# Side-chain chemistry of a minibinder against an AsnC family regulator

The site on this AsnC family transcriptional regulator from Actinomycetes poses a mixed chemical problem. It combines strand backbone, which needs hydrogen-bond partners, with hydrophobic side chains that favor burial and charged ones that are costly to remove from water. A binder has to accommodate all of these at once.

Target sequence, possibly a single domain of the protein: MVTAIVFVKADVARIPEVAEQIAALDGVTEVYSVTGRVDLITMVRVRDHDAVAAVVADRLNKIPGVSDTETHIAFRAYSSHDLDAAFSLGD

Starting minibinder, 92 residues: GVRVRLWIALAEDGESVIFVLIVTITRGGKRRVFVMYARVNPRDDGSELREMLRRPRIYRAFFRRRGVRRAARRLRRAARIVLREAAEVRSQ

Predicted starting complex, target first:
């Protein structure tokens, strides 16, 4: 299994609809609305890198309102127990 | 409580690390989710990263007490380690 992080730029007027359509795609596990240089952050979990490319190129990029995407293959993930020592929010 | 998840990815330039931090706060049955992201190149001066860490309301209130500089140093160090590990994997 492979997890990809997809940064999405979308037409500001269509962000809710884009987020809903992204969330409905097979392999998409999480969709977050954010502020900054991108509009949505999407987590994709699929079998391999070819499946990531298929979800992004064949489905996500074709959603009306999506203007640009950046796909990054996740290298590592940490949970709260690992992060409390290193990146404590109370520190 | 507070739950924190951190996703780490390599940027295509081979010199930067993508961090996505997801903070879930649950109090009294209510759930709030805050998401931050950063692209960190450990060779730059860190000023852009420090500015990004000041923006989120949850971090801004805390980081006025020197937390932003500490968080930025930890992320830059983590990025350096990740890039070294990724280079070792590619050379195998």
């Amino acid at each position: 299994m492979v997890t990809a992080i997809v940064f999405v730029k979308a037409d500001v007027a269509r962000i809710p609809e884009v987020a809903e359509q992204i969330a409905a795609l097979d392999g998409v596990t999480e969709v977050y609305s954010v502020t900054g240089r991108v509009d949505l952050i999407t987590m994709v979990r699929v079998r391999d890198h070819d499946a990531v490319a298929a979800v992004v190129a064949d489905r996500l990029n074709k959603i009306p309102g999506v203007s640009d995407t950046e796909t990054h293959i996740a290298f590592r993930a940490y949970s709260s127990h690992d992060l409390d020592a290193a990146f404590s929010l109370g520190d | 409580g507070v739950r924190v998840r951190l996703w780490i990815a390599l940027a295509e330039d081979g010199e930067s690390v993508i961090f996505v931090l997801i903070v879930t706060i649950t109090r009294g049955g209510k759930r709030r989710v805050f998401v931050m992201y950063a692209r960190v190149n450990p060779r730059d001066d860190g000023s852009e990263l420090r500015e990004m860490l000041r923006r989120p309301r949850i971090y801004r209130a805390f980081f006025r007490r020197r937390g932003v500089r500490r968080a930025a140093r930890r992320l830059r160090r983590a990025a350096r380690i990740v890039l070294r590990e990724a280079a070792e994997v590619r050379s195998q």

All structures and binding effects described here were computed, and none was measured. The starting design laid its first strand along target F75 to S80, with its other strands and second helix covering neighboring side chains. In each round a script made swaps in the baseline, the best design up to that point. Swaps always refer to binder residues.

## 1. R77N

R77, in the binder's second helix, had no persistent contact with the target. With R77N, predicted affinity was higher, and the swap entered the baseline. The asparagine also lacked a partner, but binder Y37 gained a hydrogen bond to the backbone of target T35, so the benefit was probably indirect.

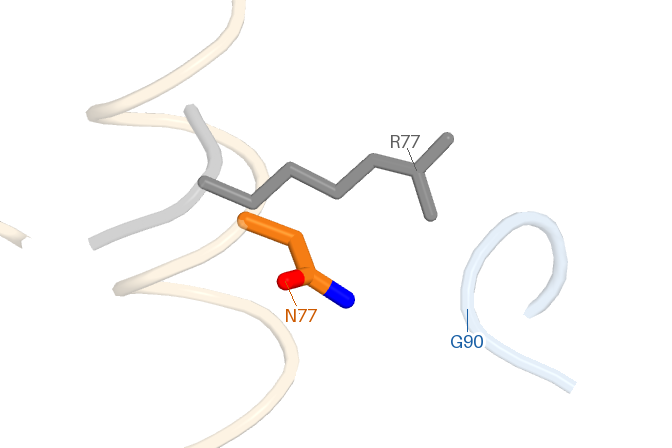
R77N near target G90, with the old side chain in gray, the new one in orange and target residues in blue. The close-ups each come from a single predicted structure, whose polar contacts are dashed; the description keeps to bonds found in a majority of the models.

## 2. I22N+R70H

I22, on the second strand, rested against target Y32, while R70, in the second helix, had no regular partner. The variant was predicted to bind far more weakly and was dropped. N22 hydrogen-bonded to target Y32, H70 remained unengaged, and binder W7 lost target T3, A74 and A77. A polar amide may be a poor substitute for hydrophobic cover on that ring, although neither swap was tested alone.

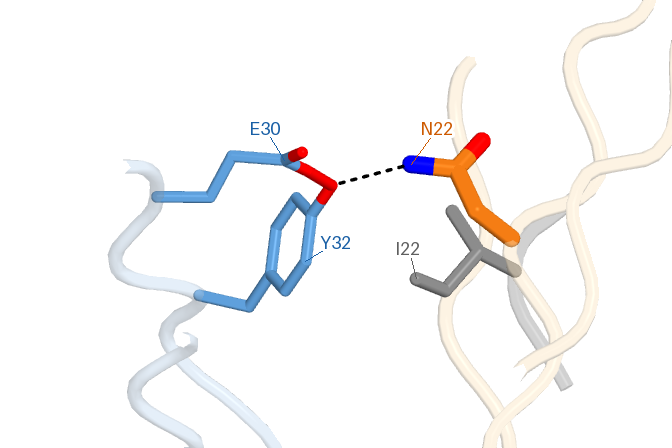
I22N with target E30 and Y32.

## 3. I8M+A9G

On the first strand, I8 made backbone hydrogen bonds with target F75 and R76 and leaned on target Y78; A9 met target H72. Predicted affinity hardly changed, so the baseline stood. In a shifted pose, M8 kept the backbone bonds and lay against target F75, while G9 only grazed the surface. Those bonds do not require a particular side chain, which may explain the tolerance.

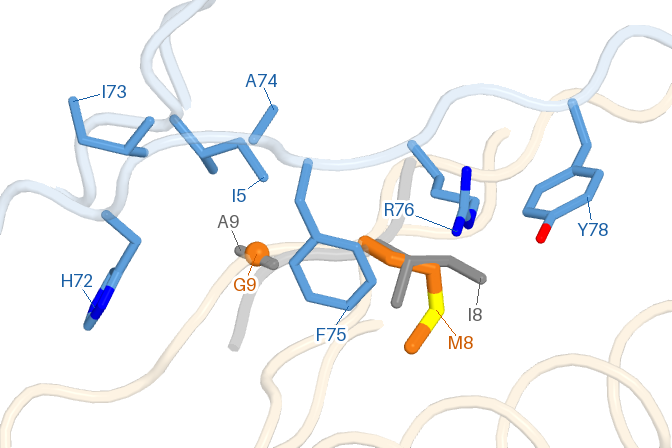
I8M+A9G with target I5, H72 to R76, and Y78.

## 4. T26V

T26 sat on the second strand, clear of the target. T26V came out level in the prediction and was not retained. Valine made no contact either, consistent with a hydroxyl-to-methyl exchange outside the interface.

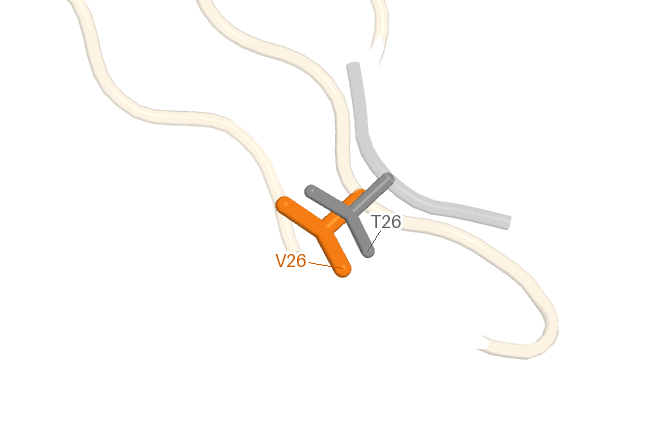
T26V, with no target residue near enough to draw.

## 5. E51R+V68L

Neither E51, in the first helix, nor V68, in a loop, engaged the target. The pair was predicted to bind much more tightly and was carried forward. The new residues also stayed off the interface, but the binder settled differently: W7 reached target I5, I8 target F75 and A9 target A74, while some other contacts lapsed. Better seating of the first strand is plausible, but the contacts do not reveal how either swap contributed.

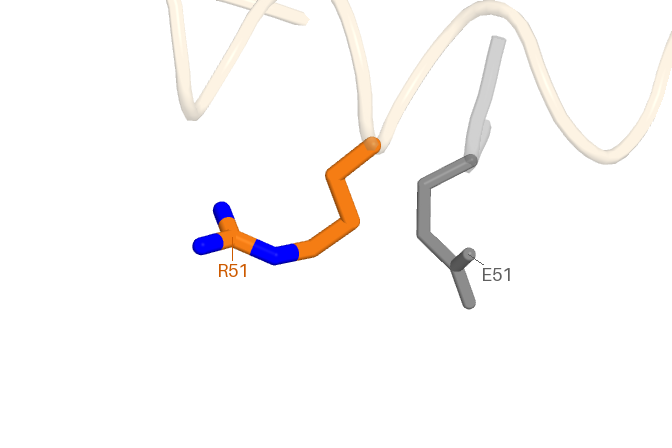
E51R, with no target residue in drawing range.

## 6. E12R+R70L

Loop residue E12 lay against target T71, and R70 now touched target D84. This variant came out far behind in the prediction and was discarded. R12 moved to target F75, and L70 had no partner. The first strand slipped, with binder L6 replacing V4 in bonding to target S80. That altered pairing may account for the loss, whichever swap caused it.

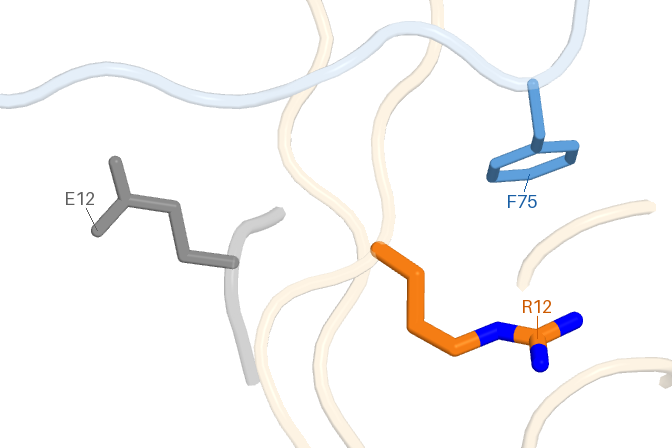
E12R with target F75, the old binder superimposed on the new pose.

## 7. Y37F+R70F+R84M

Y37, on the third strand, nestled among target F7, V34, V38 and I41 and hydrogen-bonded to the backbone of target T35, R37 and V38. In the second helix, R70 touched target D84, and R84 brushed target Y78 and F87. Predicted affinity was much lower, and the baseline was kept. F37 preserved the hydrophobic contacts but none of the hydrogen bonds; F70 and M84 engaged nothing. The missing hydroxyl was a likely cause, though it was not isolated.

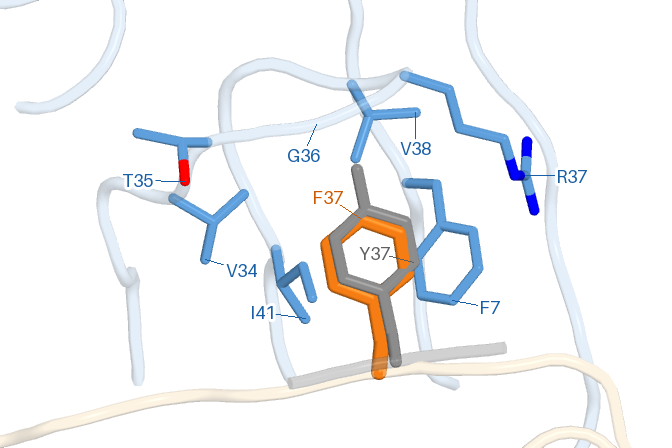
Y37F with target F7, V34 to V38, and I41.

## 8. Y37F+R74S

Here the swap at Y37, which bonded to the target's loop, accompanied one at R74, a second-helix residue that lay along target S80 and L83 and formed a salt bridge with target D84. The design was predicted to bind far worse and was set aside. F37 again lacked the loop bonds, and in a changed pose S74 bonded to the backbone of target F87. Two losses with Y37F strengthened the case for the hydroxyl, but the broken salt bridge could also have mattered.

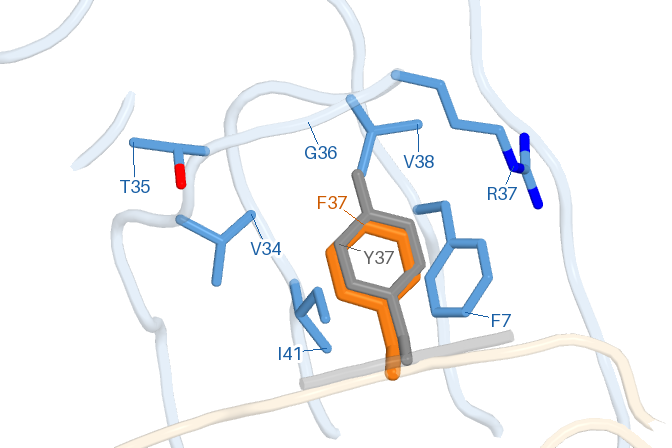
Y37F beside target F7, I41 and the V34 to V38 loop.

## 9. A87E

A87, late in the second helix, made no lasting contact with the target. A87E left predicted binding essentially unchanged and was not adopted. The glutamate found no partner, so its charge presumably stayed in water.

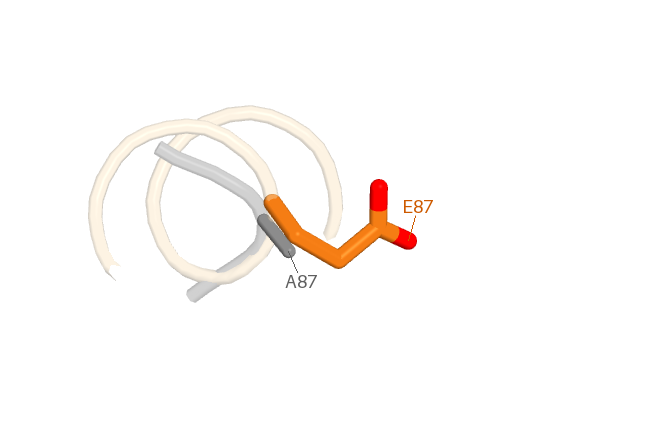
A87E, too far from the target for any of its residues to be drawn.

## 10. I22F+R80Y

I22 covered target Y32, and R80, in the second helix, rested on target F87. Predicted affinity fell sharply, leaving the baseline in place. F22 touched target Y32 and M43, Y80 lost contact, and the binder moved, pulling I8 and L10 off target F75. The larger ring may have crowded the interface, or the loss at position 80 may have loosened the helix.

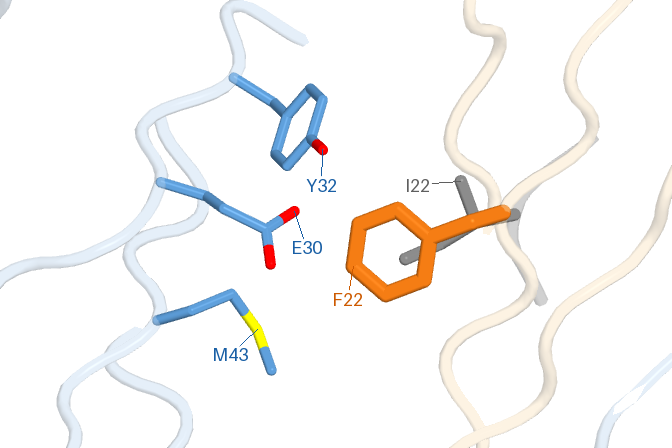
I22F with target E30, Y32 and M43.

## 11. I8Y+R74N

I8 met target F75 and R76 through both backbone and side chain, while R74 held its salt bridge to target D84. The variant was predicted to bind much more weakly and went no further. Y8 lost the backbone bond to target R76, N74 only skimmed the target, and binder V4 and L6 lost their bonds to target S80 and Y78. Since methionine had been tolerated at position 8, ring bulk or the missing salt bridge could have unsettled the strand.

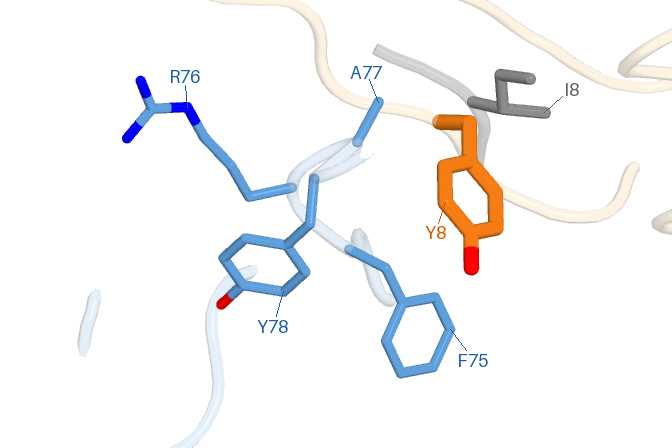
I8Y with target F75 to Y78.

## 12. R70G

R70 lay against target D84 without forming a salt bridge. R70G came out about even in the prediction, and arginine was kept. Glycine made only glancing contact with that aspartate. The arginine thus seemed dispensable, which pointed to the companion swaps in rounds 2, 6 and 7, without clearing the residues placed at position 70 there.

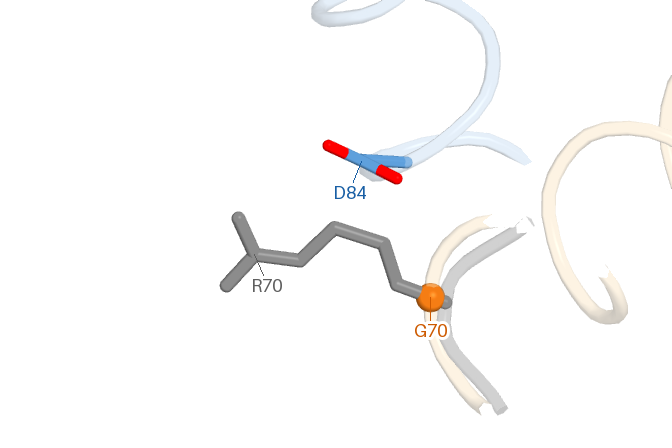
R70G with target D84.

## 13. W7Y+V35P+I81R

W7, on the first strand, spanned target T3, I5, M43, A74 and A77. V35, on the third, touched target Y32 and V34, and I81, in the second helix, touched target Y78 and F87. Predicted binding was far worse, and all three swaps were rejected. In a displaced pose, Y7 bonded to target E30 but lost target A74, P35 kept its neighbors, and R81 disengaged. Reduced hydrophobic cover or a proline-distorted strand could each explain this.

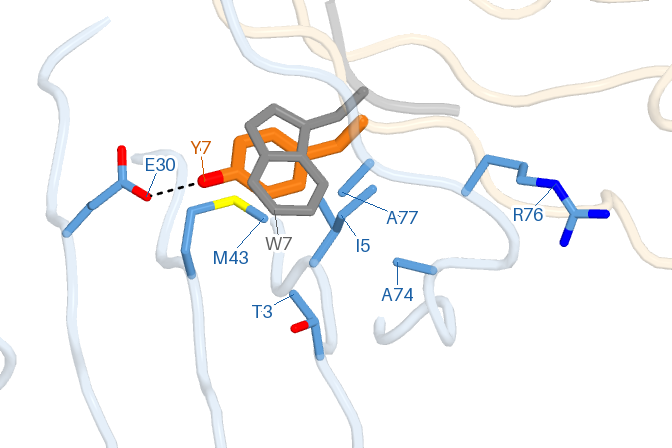
W7Y with target T3, I5, E30, M43, A74, R76 and A77.

## 14. E12D

E12 reached from its loop to target T71. With E12D, predicted affinity was far lower, so glutamate stayed. Aspartate merely brushed target H72; binder L10 lost its backbone pairing with target I73, and W7 and A9 lost contacts too. Because the charge was unchanged, side-chain length or backbone preference probably mattered. The longer arginine in round 6 had also missed target T71, so length alone seemed insufficient.

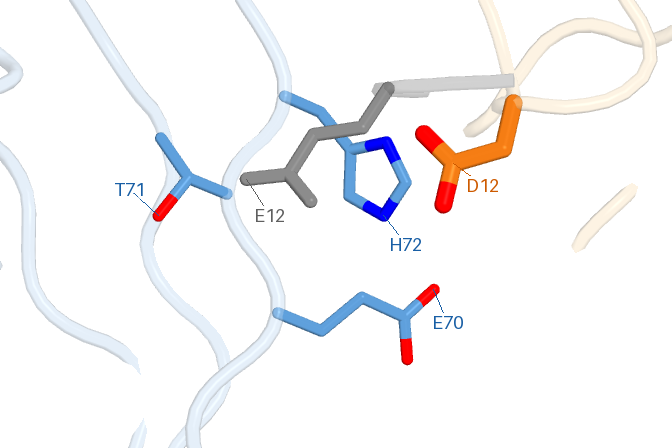
E12D with target E70, T71 and H72.

## 15. P56A+I81L+E88R

I81 contacted target Y78 and F87, whereas P56, in the first helix, and E88, in the second, had no target partners. The combination came out ahead in the prediction and became the baseline. L81 kept both aromatic neighbors, A56 stayed clear, and R88 approached the like-charged target R76. Binder I18 gained target I5, and binder E85 gained target F75. Improved packing or a more regular first helix may have outweighed any repulsion, but no single swap could be credited.

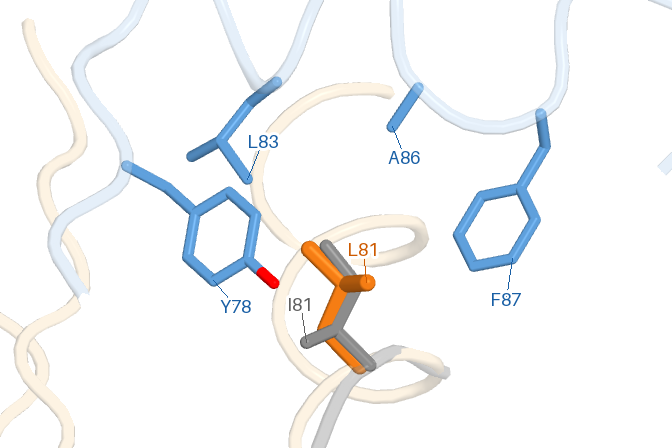
I81L with target Y78, L83, A86 and F87.

## 16. A11V+E48S+R84N

Loop residue A11 lightly touched target T71 and H72, E48 in the first helix formed a salt bridge with target R37, and R84 grazed target Y78 and F87. The variant came out far behind in the prediction and was not kept. No reliable binding arrangement emerged, so contacts could not explain the loss; a crowded loop or the removed salt bridge remained conjectures.

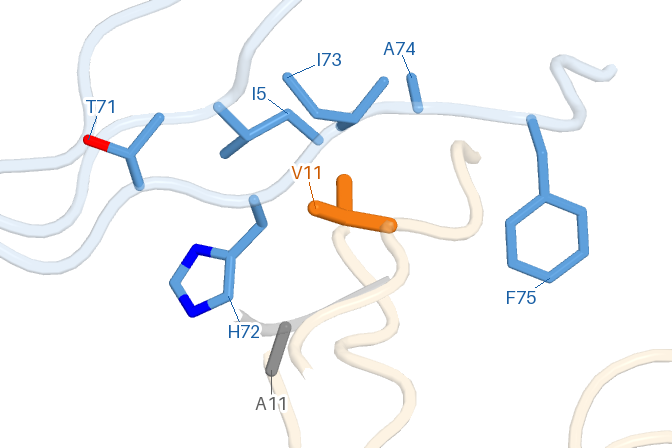
A11V with target I5 and T71 to F75, the variant superimposed on the earlier design's pose.

## What the predictions favor at this site

The best design came from round 15 and carried E51R+P56A+V68L+R77N+I81L+E88R. It was predicted to bind far better than the start, with a confidently modelled interface.

Final sequence: GVRVRLWIALAEDGESVIFVLIVTITRGGKRRVFVMYARVNPRDDGSELRRMLRRARIYRAFFRRRGLRRAARRLRNAARLVLREAARVRSQ

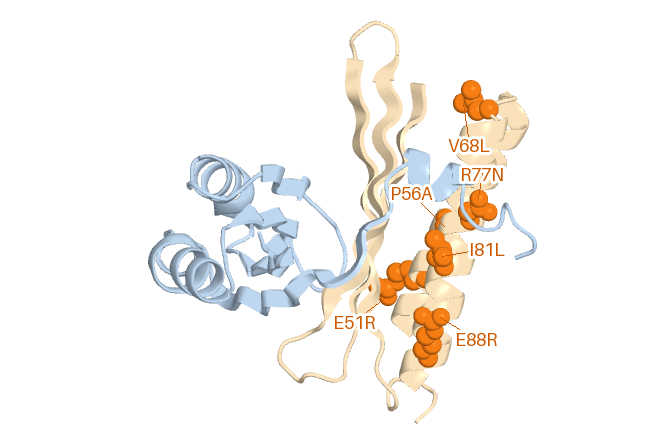
The final complex, with the target in pale blue, the binder in pale orange and side chains that differ from the start as orange spheres.

The predictions favor a first strand whose positions 4, 6, 8 and 10 pair with the backbone of target S80, Y78, F75/R76 and I73. Around it they favor hydrophobic side chains: tryptophan at binder position 7, and aliphatic residues at 8 against target F75, at 22 against target Y32, and at 81 against target Y78 and F87.

The favored polar residues on the binder are Y37 for the target's loop backbone, R74 for target D84, E48 for target R37, and E12 beside target T71. Of these, only E12 was tested alone. In the final model, binder N77 also bonded to the backbone of target L83 and A86.

The predictions argue against shortening E12 and, less conclusively, against removing the Y37 hydroxyl or those salt bridges, placing rings at positions 8 or 22, making 22 polar, or charging 81. Positions outside the interface remain worth exploring, since the largest predicted gain arose there, but disturbance of the first strand's backbone pairing is best avoided.